# Reading a Nanobody Interface with a HIT Family Protein

The target is a HIT family protein from a Gammaproteobacteria bacterium.

Target sequence: MVSESIFYSFKKFYENEFFFALRDGYPVTPLHTLIVPQRHIISYFELNPVEHQNLFPFLERQKNKILSEDPSVTAFNIGINDGPDAGRSVHHLHIHLIPRRPGDIENPQGGVRGVIPSKQKYTKKDLKK

Starting nanobody, numbered sequentially rather than by an antibody scheme: QVQLQESGGGLVQAGGSLRLSCTTSGFTSSIKLLSWFRQAPGEEREFVGAILVSFGLTDYADSVKGRFTISRDNAKNTFYLQMNSLKTEDTAVYYCAANTSDLADIDKAEIYDYWGQGTQVTVSS

A model of the two together, with the target as the first chain:
């Protein structure tokens, strides 16, 4: 019997019938969490309606668990590398829940725009166009 | 192509420690899973542990859990197996192995595309 997802082989700290949660072993910030559907799908756009309905409560539970464990957390980045050109390294949908804290970088403005590092912040030239 | 070379094997007394190295070269960015296996004479290769490289997730065989740790030196393309509290039953040839595809069943030797030549670890009582 061969499992088709490498994520199934690693320790899950929480799961229900639709999703499971892993801690990223190379966290961007402390408590960086991966949320993975039980069904082996590749893309966020393959989630079915029941999975969609259950994703938000699962994410919210993980957010609240993180806030309980570390009250210094004040924000989150939530993201998906949906495709190889977006940086997907494992072919099983995983949603990144990345806790943020005051001062964890000097200039956090822009957030997910930083997937293209030179575009995270607008320059004065960009703003006058 | 990925090339793997183990080093650091040797003779050690029971209760001692030893660190094995797996130096990677070639197209190393393609490595998704890096694992250690071991083989005693007359036995099949036995899974020791694995690291999912992009995420730093690790898992270990029950026989070594708590005693062995896999880690990586990013600067040198080297993975390590730190072996503590060694026992005579840990005596084996130790291999590092790499998977460059997204296959599951990390404890099965057949999913690994690239193998090192092995390094002997002998634990004396």
């Amino acid at each position: 019997m061969v499992s088709e997802s490498i994520f199934y082989s690693f320790k899950k700290f929480y799961e229900n019938e639709f999703f499971f949660a892993l801690r990223d072993g190379y966290p961007v910030t402390p408590l960086h969490t991966l949320i993975v559907p039980q069904r082996h799908i590749i893309s966020y756009f393959e989630l079915n309606p029941v999975e969609h309905q259950n994703l938000f409560p699962f994410l919210e539970r993980q957010k609240n668990k993180i806030l309980s464990e570390d009250p210094s957390v004040t924000a989150f980045n939530i993201g998906i590398n949906d495709g190889p050109d977006a940086g997907r390294s494992v072919h099983h949908l995983h949603i990144h829940l990345i806790p943020r804290r005051p001062g964890d970088i000097e200039n956090p403005q822009g957030g997910v725009r930083g997937v293209i590092p030179s575009k995270q912040k607008y320059t004065k030239k960009d703003l006058k166009k | 192509q990925v090339q793997l070379q183990e080093s650091g094997g040797g003779l050690v007394q029971a209760g001692g420690s030893l660190r094995l190295s797996c130096t990677t070269s070639g197209f190393t960015s393609s490595i998704k899973l890096l694992s250690w296996f071991r083989q005693a004479p007359g036995e099949e290769r036995e899974f020791v542990g694995a690291i999912l490289v992009s995420f730093g997730l690790t898992d270990y065989a029950d026989s070594v859990k708590g005693r062995f740790t896999i880690s990586r030196d990013n600067a040198k393309n080297t993975f390590y197996l730190q072996m503590n509290s060694l026992k005579t039953e840990d005596t084996a040839v130790y291999y590092c192995a790499a998977n460059t595809s997204d296959l599951a069943d990390i404890d099965k030797a057949e999913i690994y595309d690239y193998w090192g030549q092995g390094t002997q670890v002998t634990v004396s009582s």

All structures and binding effects here are model predictions, so experiments might show something different.

## CDR2 and CDR3 around the target's N-terminal region

What is your call on G56N together with D102P: keep, cut, or indifferent? In the starting binder, Gly56 of CDR2 grazes target Gly25 and Tyr26. Asp102 of CDR3 rests against target Val90 and His91 and hydrogen-bonds to the His91 backbone.

Result: Cut; predicted binding worsens, and the start remains the running best. The candidate has no reliable pose to inspect. Proline cannot make aspartate's side-chain hydrogen bonds, but either replacement could be responsible.

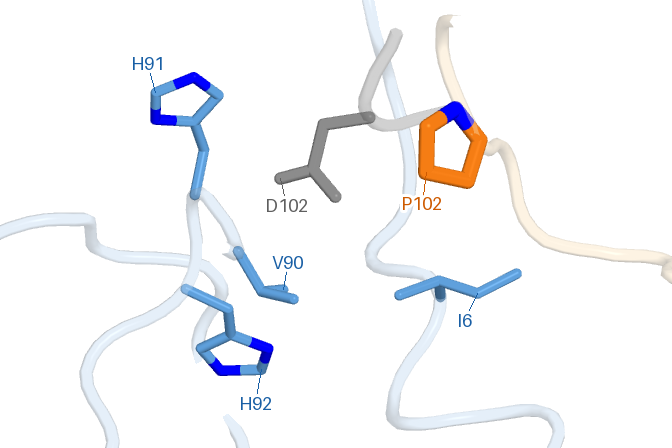
D102P near target Ile6, Val90, His91 and His92, with the old side chain gray, the new one orange and target residues blue. These views use one predicted model apiece and draw its polar contacts as dashes; only those that persist from model to model count as bonds in the text.

Does D105S compromise predicted binding relative to the running best? Binder Asp105, in CDR3, lies against target Val2 and hydrogen-bonds to the backbone of Ser3.

Result: No, it is a predicted improvement, and D105S is carried forward. Ser105 only brushes target Glu4 and Ser9. Removing a negative charge near the acidic Glu4 may matter more than the contacts given up.

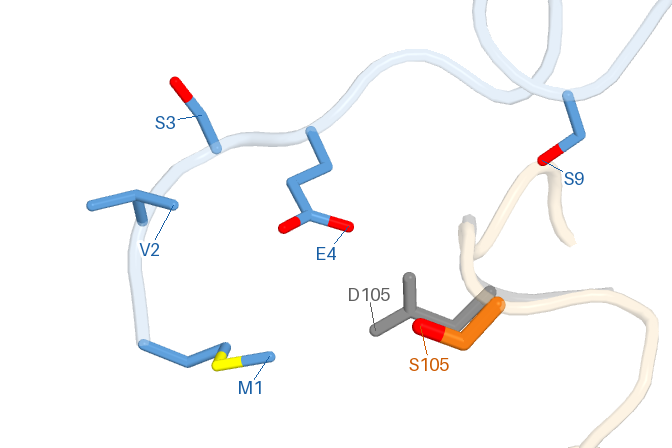
D105S beside target Val2, Ser3, Glu4 and Ser9.

Do T58M and N99S together leave modelled affinity intact? Binder Thr58, in CDR2, skims target Phe10, while Asn99, in CDR3, has no lasting contact with the target.

Result: No, predicted affinity actually increases, and both replacements join the running best. Met58 still only skims Phe10, and Ser99 makes no steady contact. Elsewhere, backbone hydrogen bonds form from binder Asp102 to target Ile6 and from binder Ala104 to target Glu4, and binder Ser105 also bonds to Glu4. CDR3 may be settling into a better shape, though neither replacement can be credited alone.

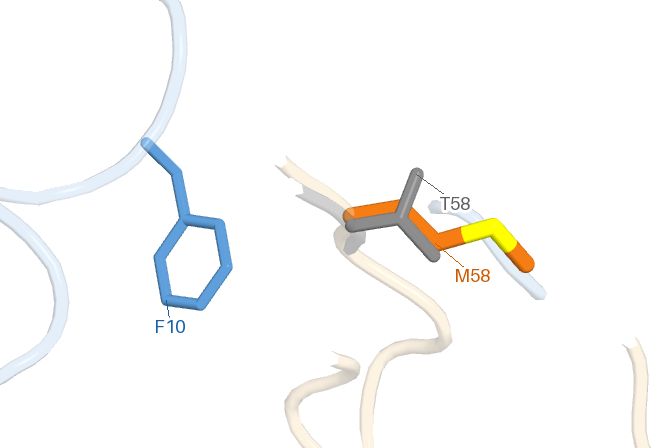
T58M beside target Phe10.

Would the binder be predicted to bind better or worse after D59W? Its Asp59, in CDR2, sits against target Phe10.

Result: Far worse, according to the prediction, so Asp59 stays. The candidate yields no trustworthy pose. Tryptophan might seem a natural partner for phenylalanine, but there may be no room for its large ring system.

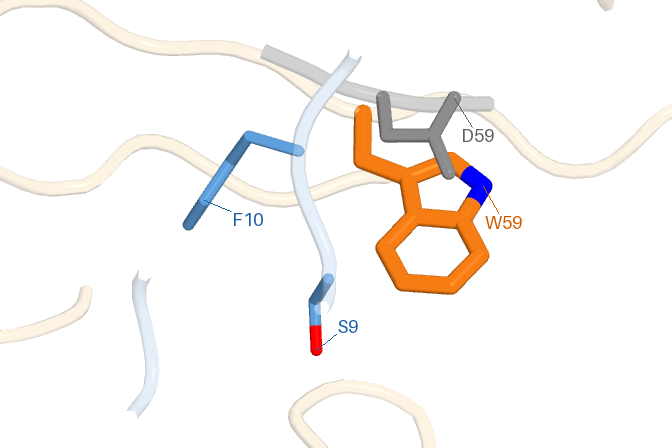
D59W near target Ser9 and Phe10.

How does I106Y compare with the running best? Binder Ile106, in CDR3, nestles against target Ile6, Ser9 and Phe10, in and just beyond a short helix, and its backbone hydrogen-bonds to Ser9.

Result: It is expected to underperform by a wide margin and is dropped. Tyr106 touches the same residues, and binder Ala104 gains contact with target Glu4. However, binder Asp102 loses its backbone bond to target Ile6, its contact with Val90 and a hydrogen bond to His91. The bulky ring probably pushes CDR3 out of position.

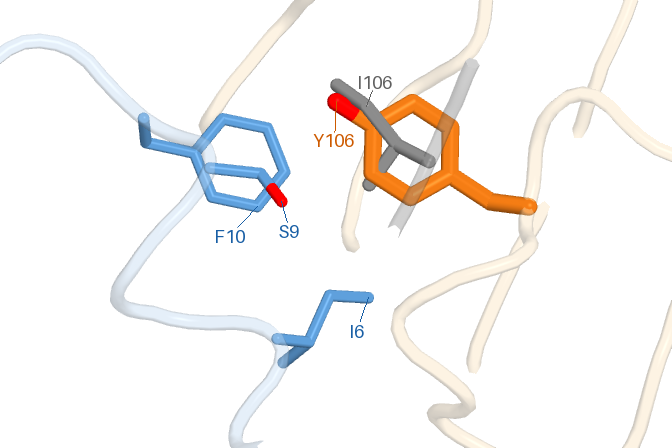
I106Y against target Ile6, Ser9 and Phe10.

If I106A were made, would you call the predicted binding stronger or weaker? This trims the side chain that meets target Ile6, Ser9 and Phe10 to a methyl group.

Result: Neither; computed binding is comparable, and Ile106 stays. Ala106 gives up the packing but keeps the backbone hydrogen bond to Ser9. Taken with the tyrosine candidate, this suggests that excess bulk costs more here than lost hydrophobic contact.

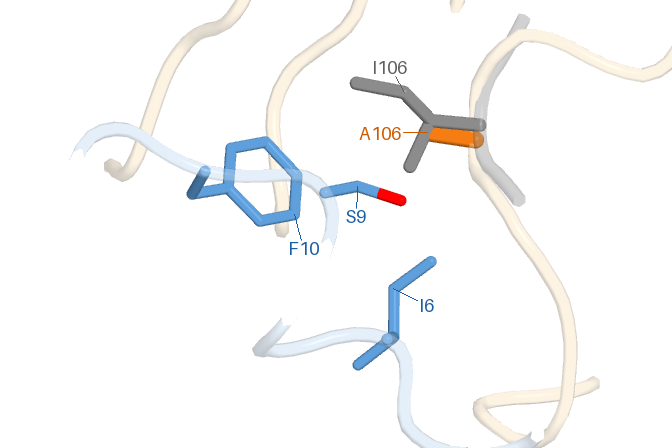
I106A with target Ile6, Ser9 and Phe10.

## CDR1 and CDR2 at the target's helix and Gly25 loop

What is your call on L33I: keep, cut, or indifferent? Binder Leu33, in CDR1, leans on target Ile6.

Result: Indifferent; predicted binding is flat, and Leu33 remains. Ile33 meets Ile6 too, so a hydrophobic side chain of the same size seems to serve despite its different branching.

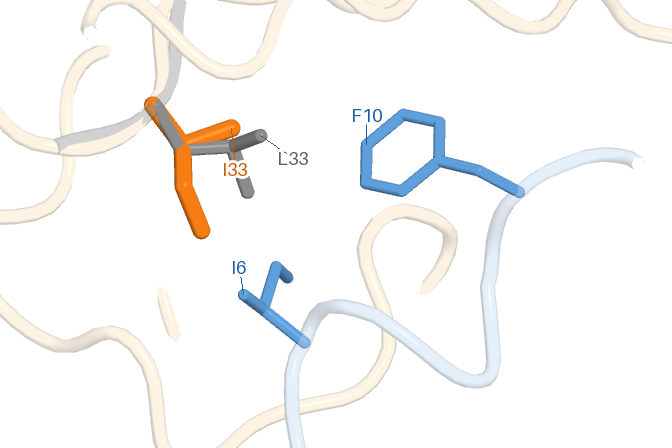
L33I near target Ile6 and Phe10.

Is G56V expected to compromise binding relative to the running best? Binder Gly56 has only glancing contact with target Gly25 and Tyr26.

Result: Yes, modelled binding suffers, and glycine is retained. Val56 does press against Gly25 and Tyr26, so more contact is no guarantee of improvement. Glycine may allow a backbone turn in CDR2 that the branched valine strains.

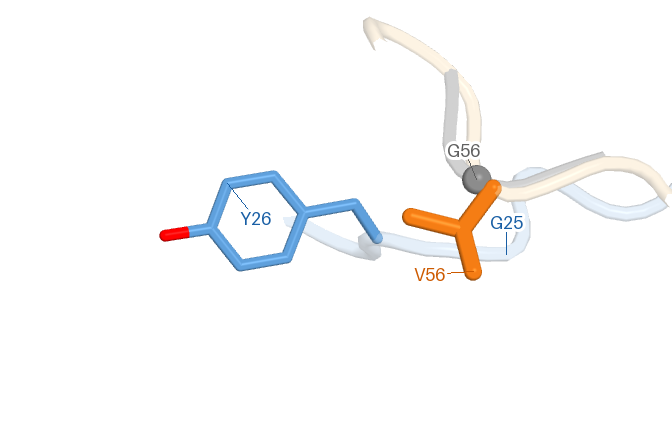
G56V beside target Gly25 and Tyr26.

Does L57P leave computed affinity intact? Binder Leu57, in CDR2, lies against the rings of target Phe7 and Phe10.

Result: No, predicted affinity drops sharply, and the candidate is set aside. No dependable pose emerges. Proline shortens the hydrophobic reach and restricts the backbone, either of which could spoil the fit to this aromatic patch.

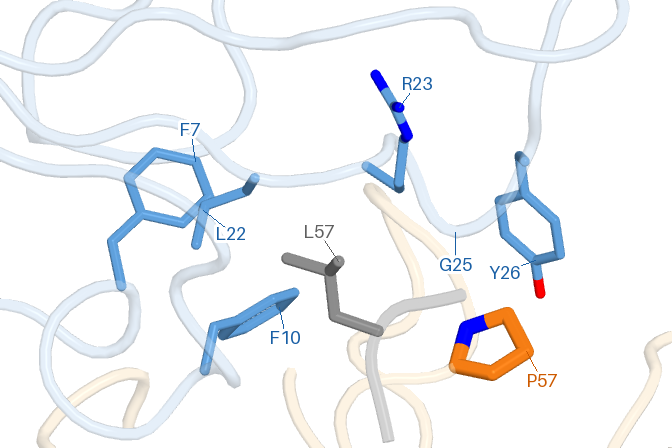
L57P with target Phe7, Phe10, Leu22, Arg23, Gly25 and Tyr26.

## Around the target's Ser89 to His91 loop and Glu4

Would the binder be expected to bind better or worse after D102G? In the running best, Asp102 touches target Ile6, Val90 and His91. It shares a backbone hydrogen bond with Ile6 and bonds to both the backbone and side chain of His91.

Result: Much worse in the model, so Asp102 stays. Gly102 keeps only a faint touch on Ile6. Binder Lys32 loses its bond to target Ser89, binder Leu52 parts from target Val90, and binder Ala104 trades its backbone bond with target Glu4 for simple contact. Aspartate appears to bridge two parts of the target and steady the surrounding interface.

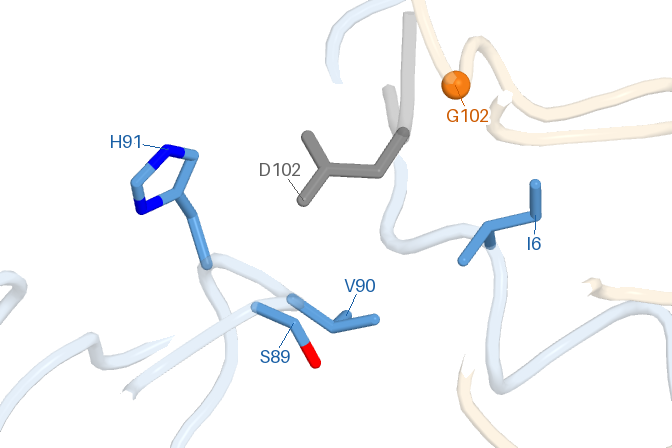
D102G among target Ile6, Ser89, Val90 and His91.

How does S54N measure up against the running best? Binder Ser54, in CDR2, hydrogen-bonds to target Ser89.

Result: It is predicted to match the running best, which keeps Ser54. Asn54 rests against Ser89 without the hydrogen bond. Either that bond contributes little or the new contact makes up for it.

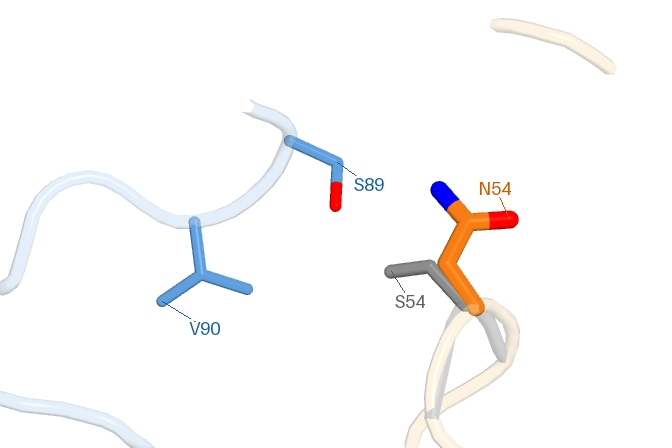
S54N beside target Ser89 and Val90.

If G56L and A104R were made together, would you call the modelled binding stronger or weaker? Binder Gly56 lightly touches target Gly25 and Tyr26, and Ala104 of CDR3 shares a backbone hydrogen bond with target Glu4.

Result: Far weaker by prediction, and neither replacement is kept. Leu56 lies against Gly25 and Tyr26, while binder Ser54 loses its bond to target Ser89. Arg104 retains the backbone bond but shows no salt bridge to Glu4. Leucine may disturb CDR2, as valine seemed to, but its effect cannot be separated from arginine's.

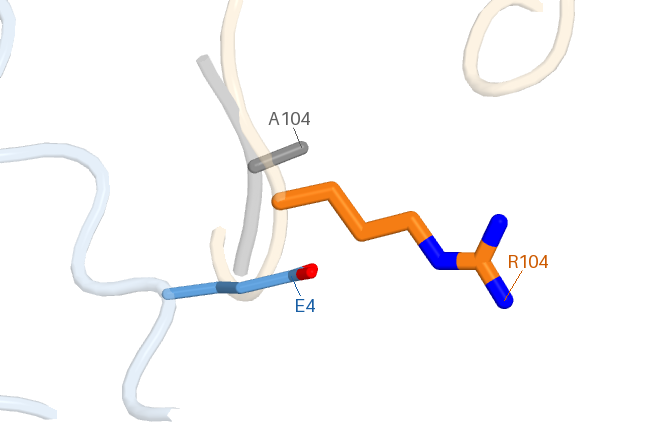
A104R beside target Glu4.

What is your call on L103Y: keep, cut, or indifferent? Binder Leu103, in CDR3, only just reaches target Ser3, Glu4 and His40.

Result: Indifferent; computed binding is about level, and Leu103 stays. Tyr103 settles against target His40 and His91. The contacts do not explain why this added packing brings no gain.

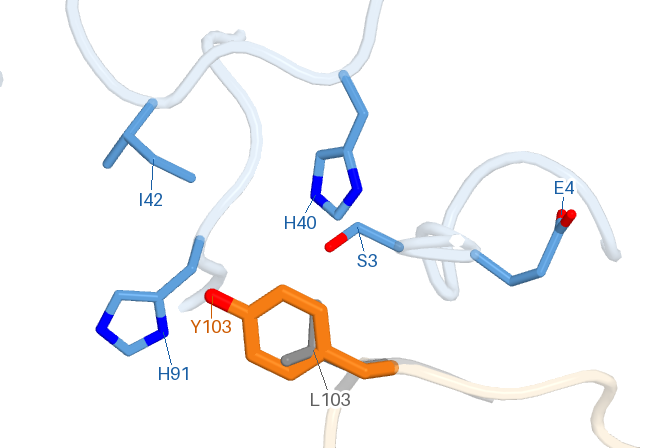
L103Y near target Ser3, Glu4, His40, Ile42 and His91.

## The target's Phe7 and Phe10 patch and nearby N-terminus

Does L52S compromise computed binding relative to the running best? Binder Leu52, in CDR2, sits among target Ile6, Phe7, Phe10 and Val90.

Result: Yes, predicted binding weakens, so leucine is retained. Ser52 reaches only Phe10, and binder Ser105 loses its hydrogen bond to target Glu4. A small polar side chain probably leaves this hydrophobic cluster underfilled.

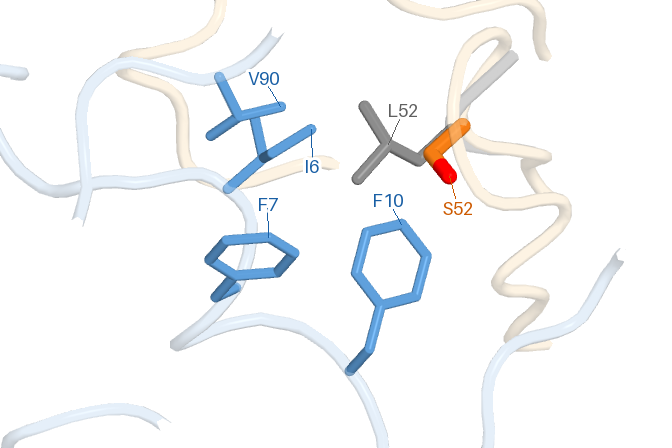
L52S among target Ile6, Phe7, Phe10 and Val90.

Does L57H leave predicted affinity intact? Binder Leu57 presents a nonpolar surface to target Phe7 and Phe10.

Result: No, modelled affinity falls steeply, and Leu57 stays. The pose is too uncertain to read contacts from. Histidine lacks proline's backbone restriction yet also fares badly, which suggests that leucine's shape and hydrophobicity matter in themselves.

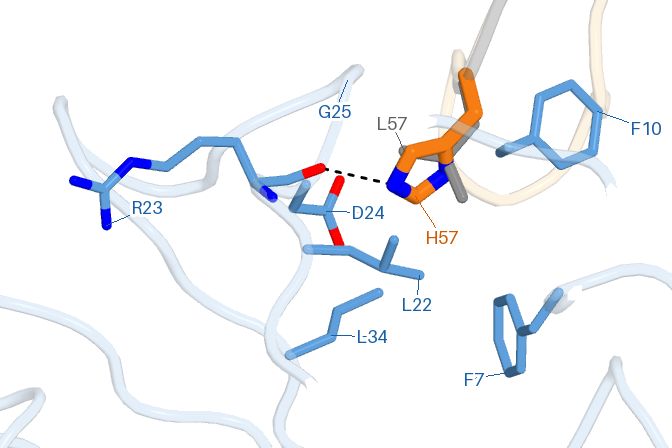
L57H with target Phe7, Phe10, Leu22 to Gly25, and Leu34.

Would the binder be predicted to bind better or worse after A104G? Its Ala104 holds target Glu4 through a hydrogen bond between their backbones.

Result: Far better, the model predicts, and A104G is carried forward. Gly104 keeps the same bond, while binder Asp59 loses contact with target Phe10. The contacts do not account for so large a gain. Losing the methyl group may relieve crowding or let CDR3 adopt a less strained shape.

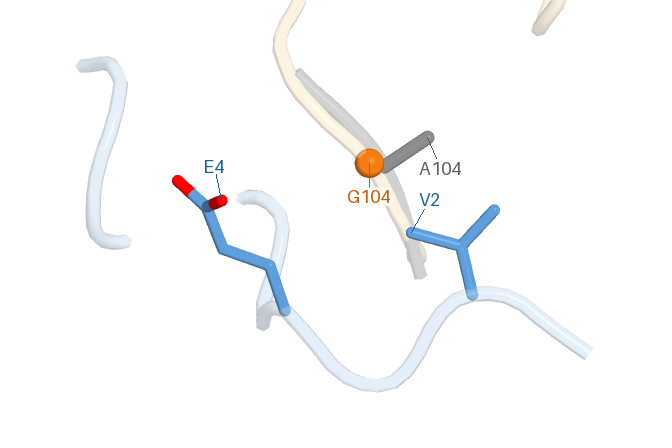
A104G beside target Val2 and Glu4.

## What this target wants from a binder

The best design overall carries T58M, N99S, A104G and D105S. It ranks far above the start in predicted binding, and its interface is modelled with confidence.

Final sequence: QVQLQESGGGLVQAGGSLRLSCTTSGFTSSIKLLSWFRQAPGEEREFVGAILVSFGLMDYADSVKGRFTISRDNAKNTFYLQMNSLKTEDTAVYYCAASTSDLGSIDKAEIYDYWGQGTQVTVSS

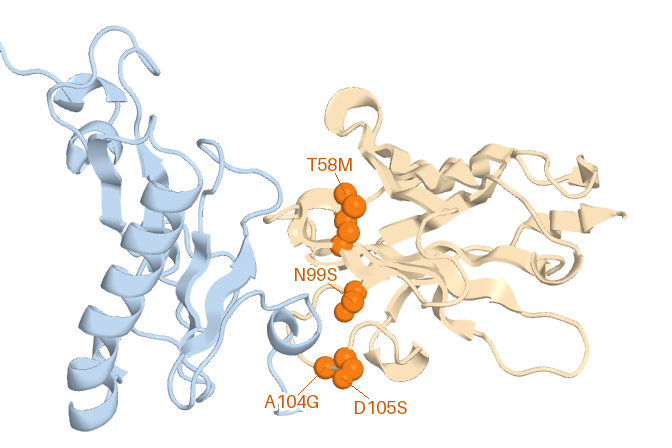
The final complex, with the target pale blue, the binder pale orange and the side chains that differ from the start as orange spheres.

The predictions favor hydrophobic cover for target Ile6, Phe7, Phe10 and Val90. Leucine suits binder positions 52 and 57, and either leucine or isoleucine serves at 33. Binder Phe55 touches target Phe7, Leu34, Val90 and His94 and makes backbone hydrogen bonds with Gly25 and Tyr26, although no candidate tests its importance.

Along the target's Ser89 to His91 loop, they favor aspartate at binder position 102, linking target His91 with Ile6. Binder Lys32, also untested, and Ser54 hydrogen-bond to target Ser89, with asparagine tolerated at 54. Near target Glu4, small uncharged residues do best: glycine at binder position 104 and serine at 105. Binder Met58 and Ser99 are supported only as a pair, while position 103 accepts leucine or tyrosine and 106 accepts isoleucine or alanine.

In the binder, the predictions argue against tryptophan at 59, tyrosine at 106, serine at 52, proline or histidine at 57, and glycine at 102. They also favor keeping Gly56, since every candidate that replaces it ranks lower, though only valine is tested alone.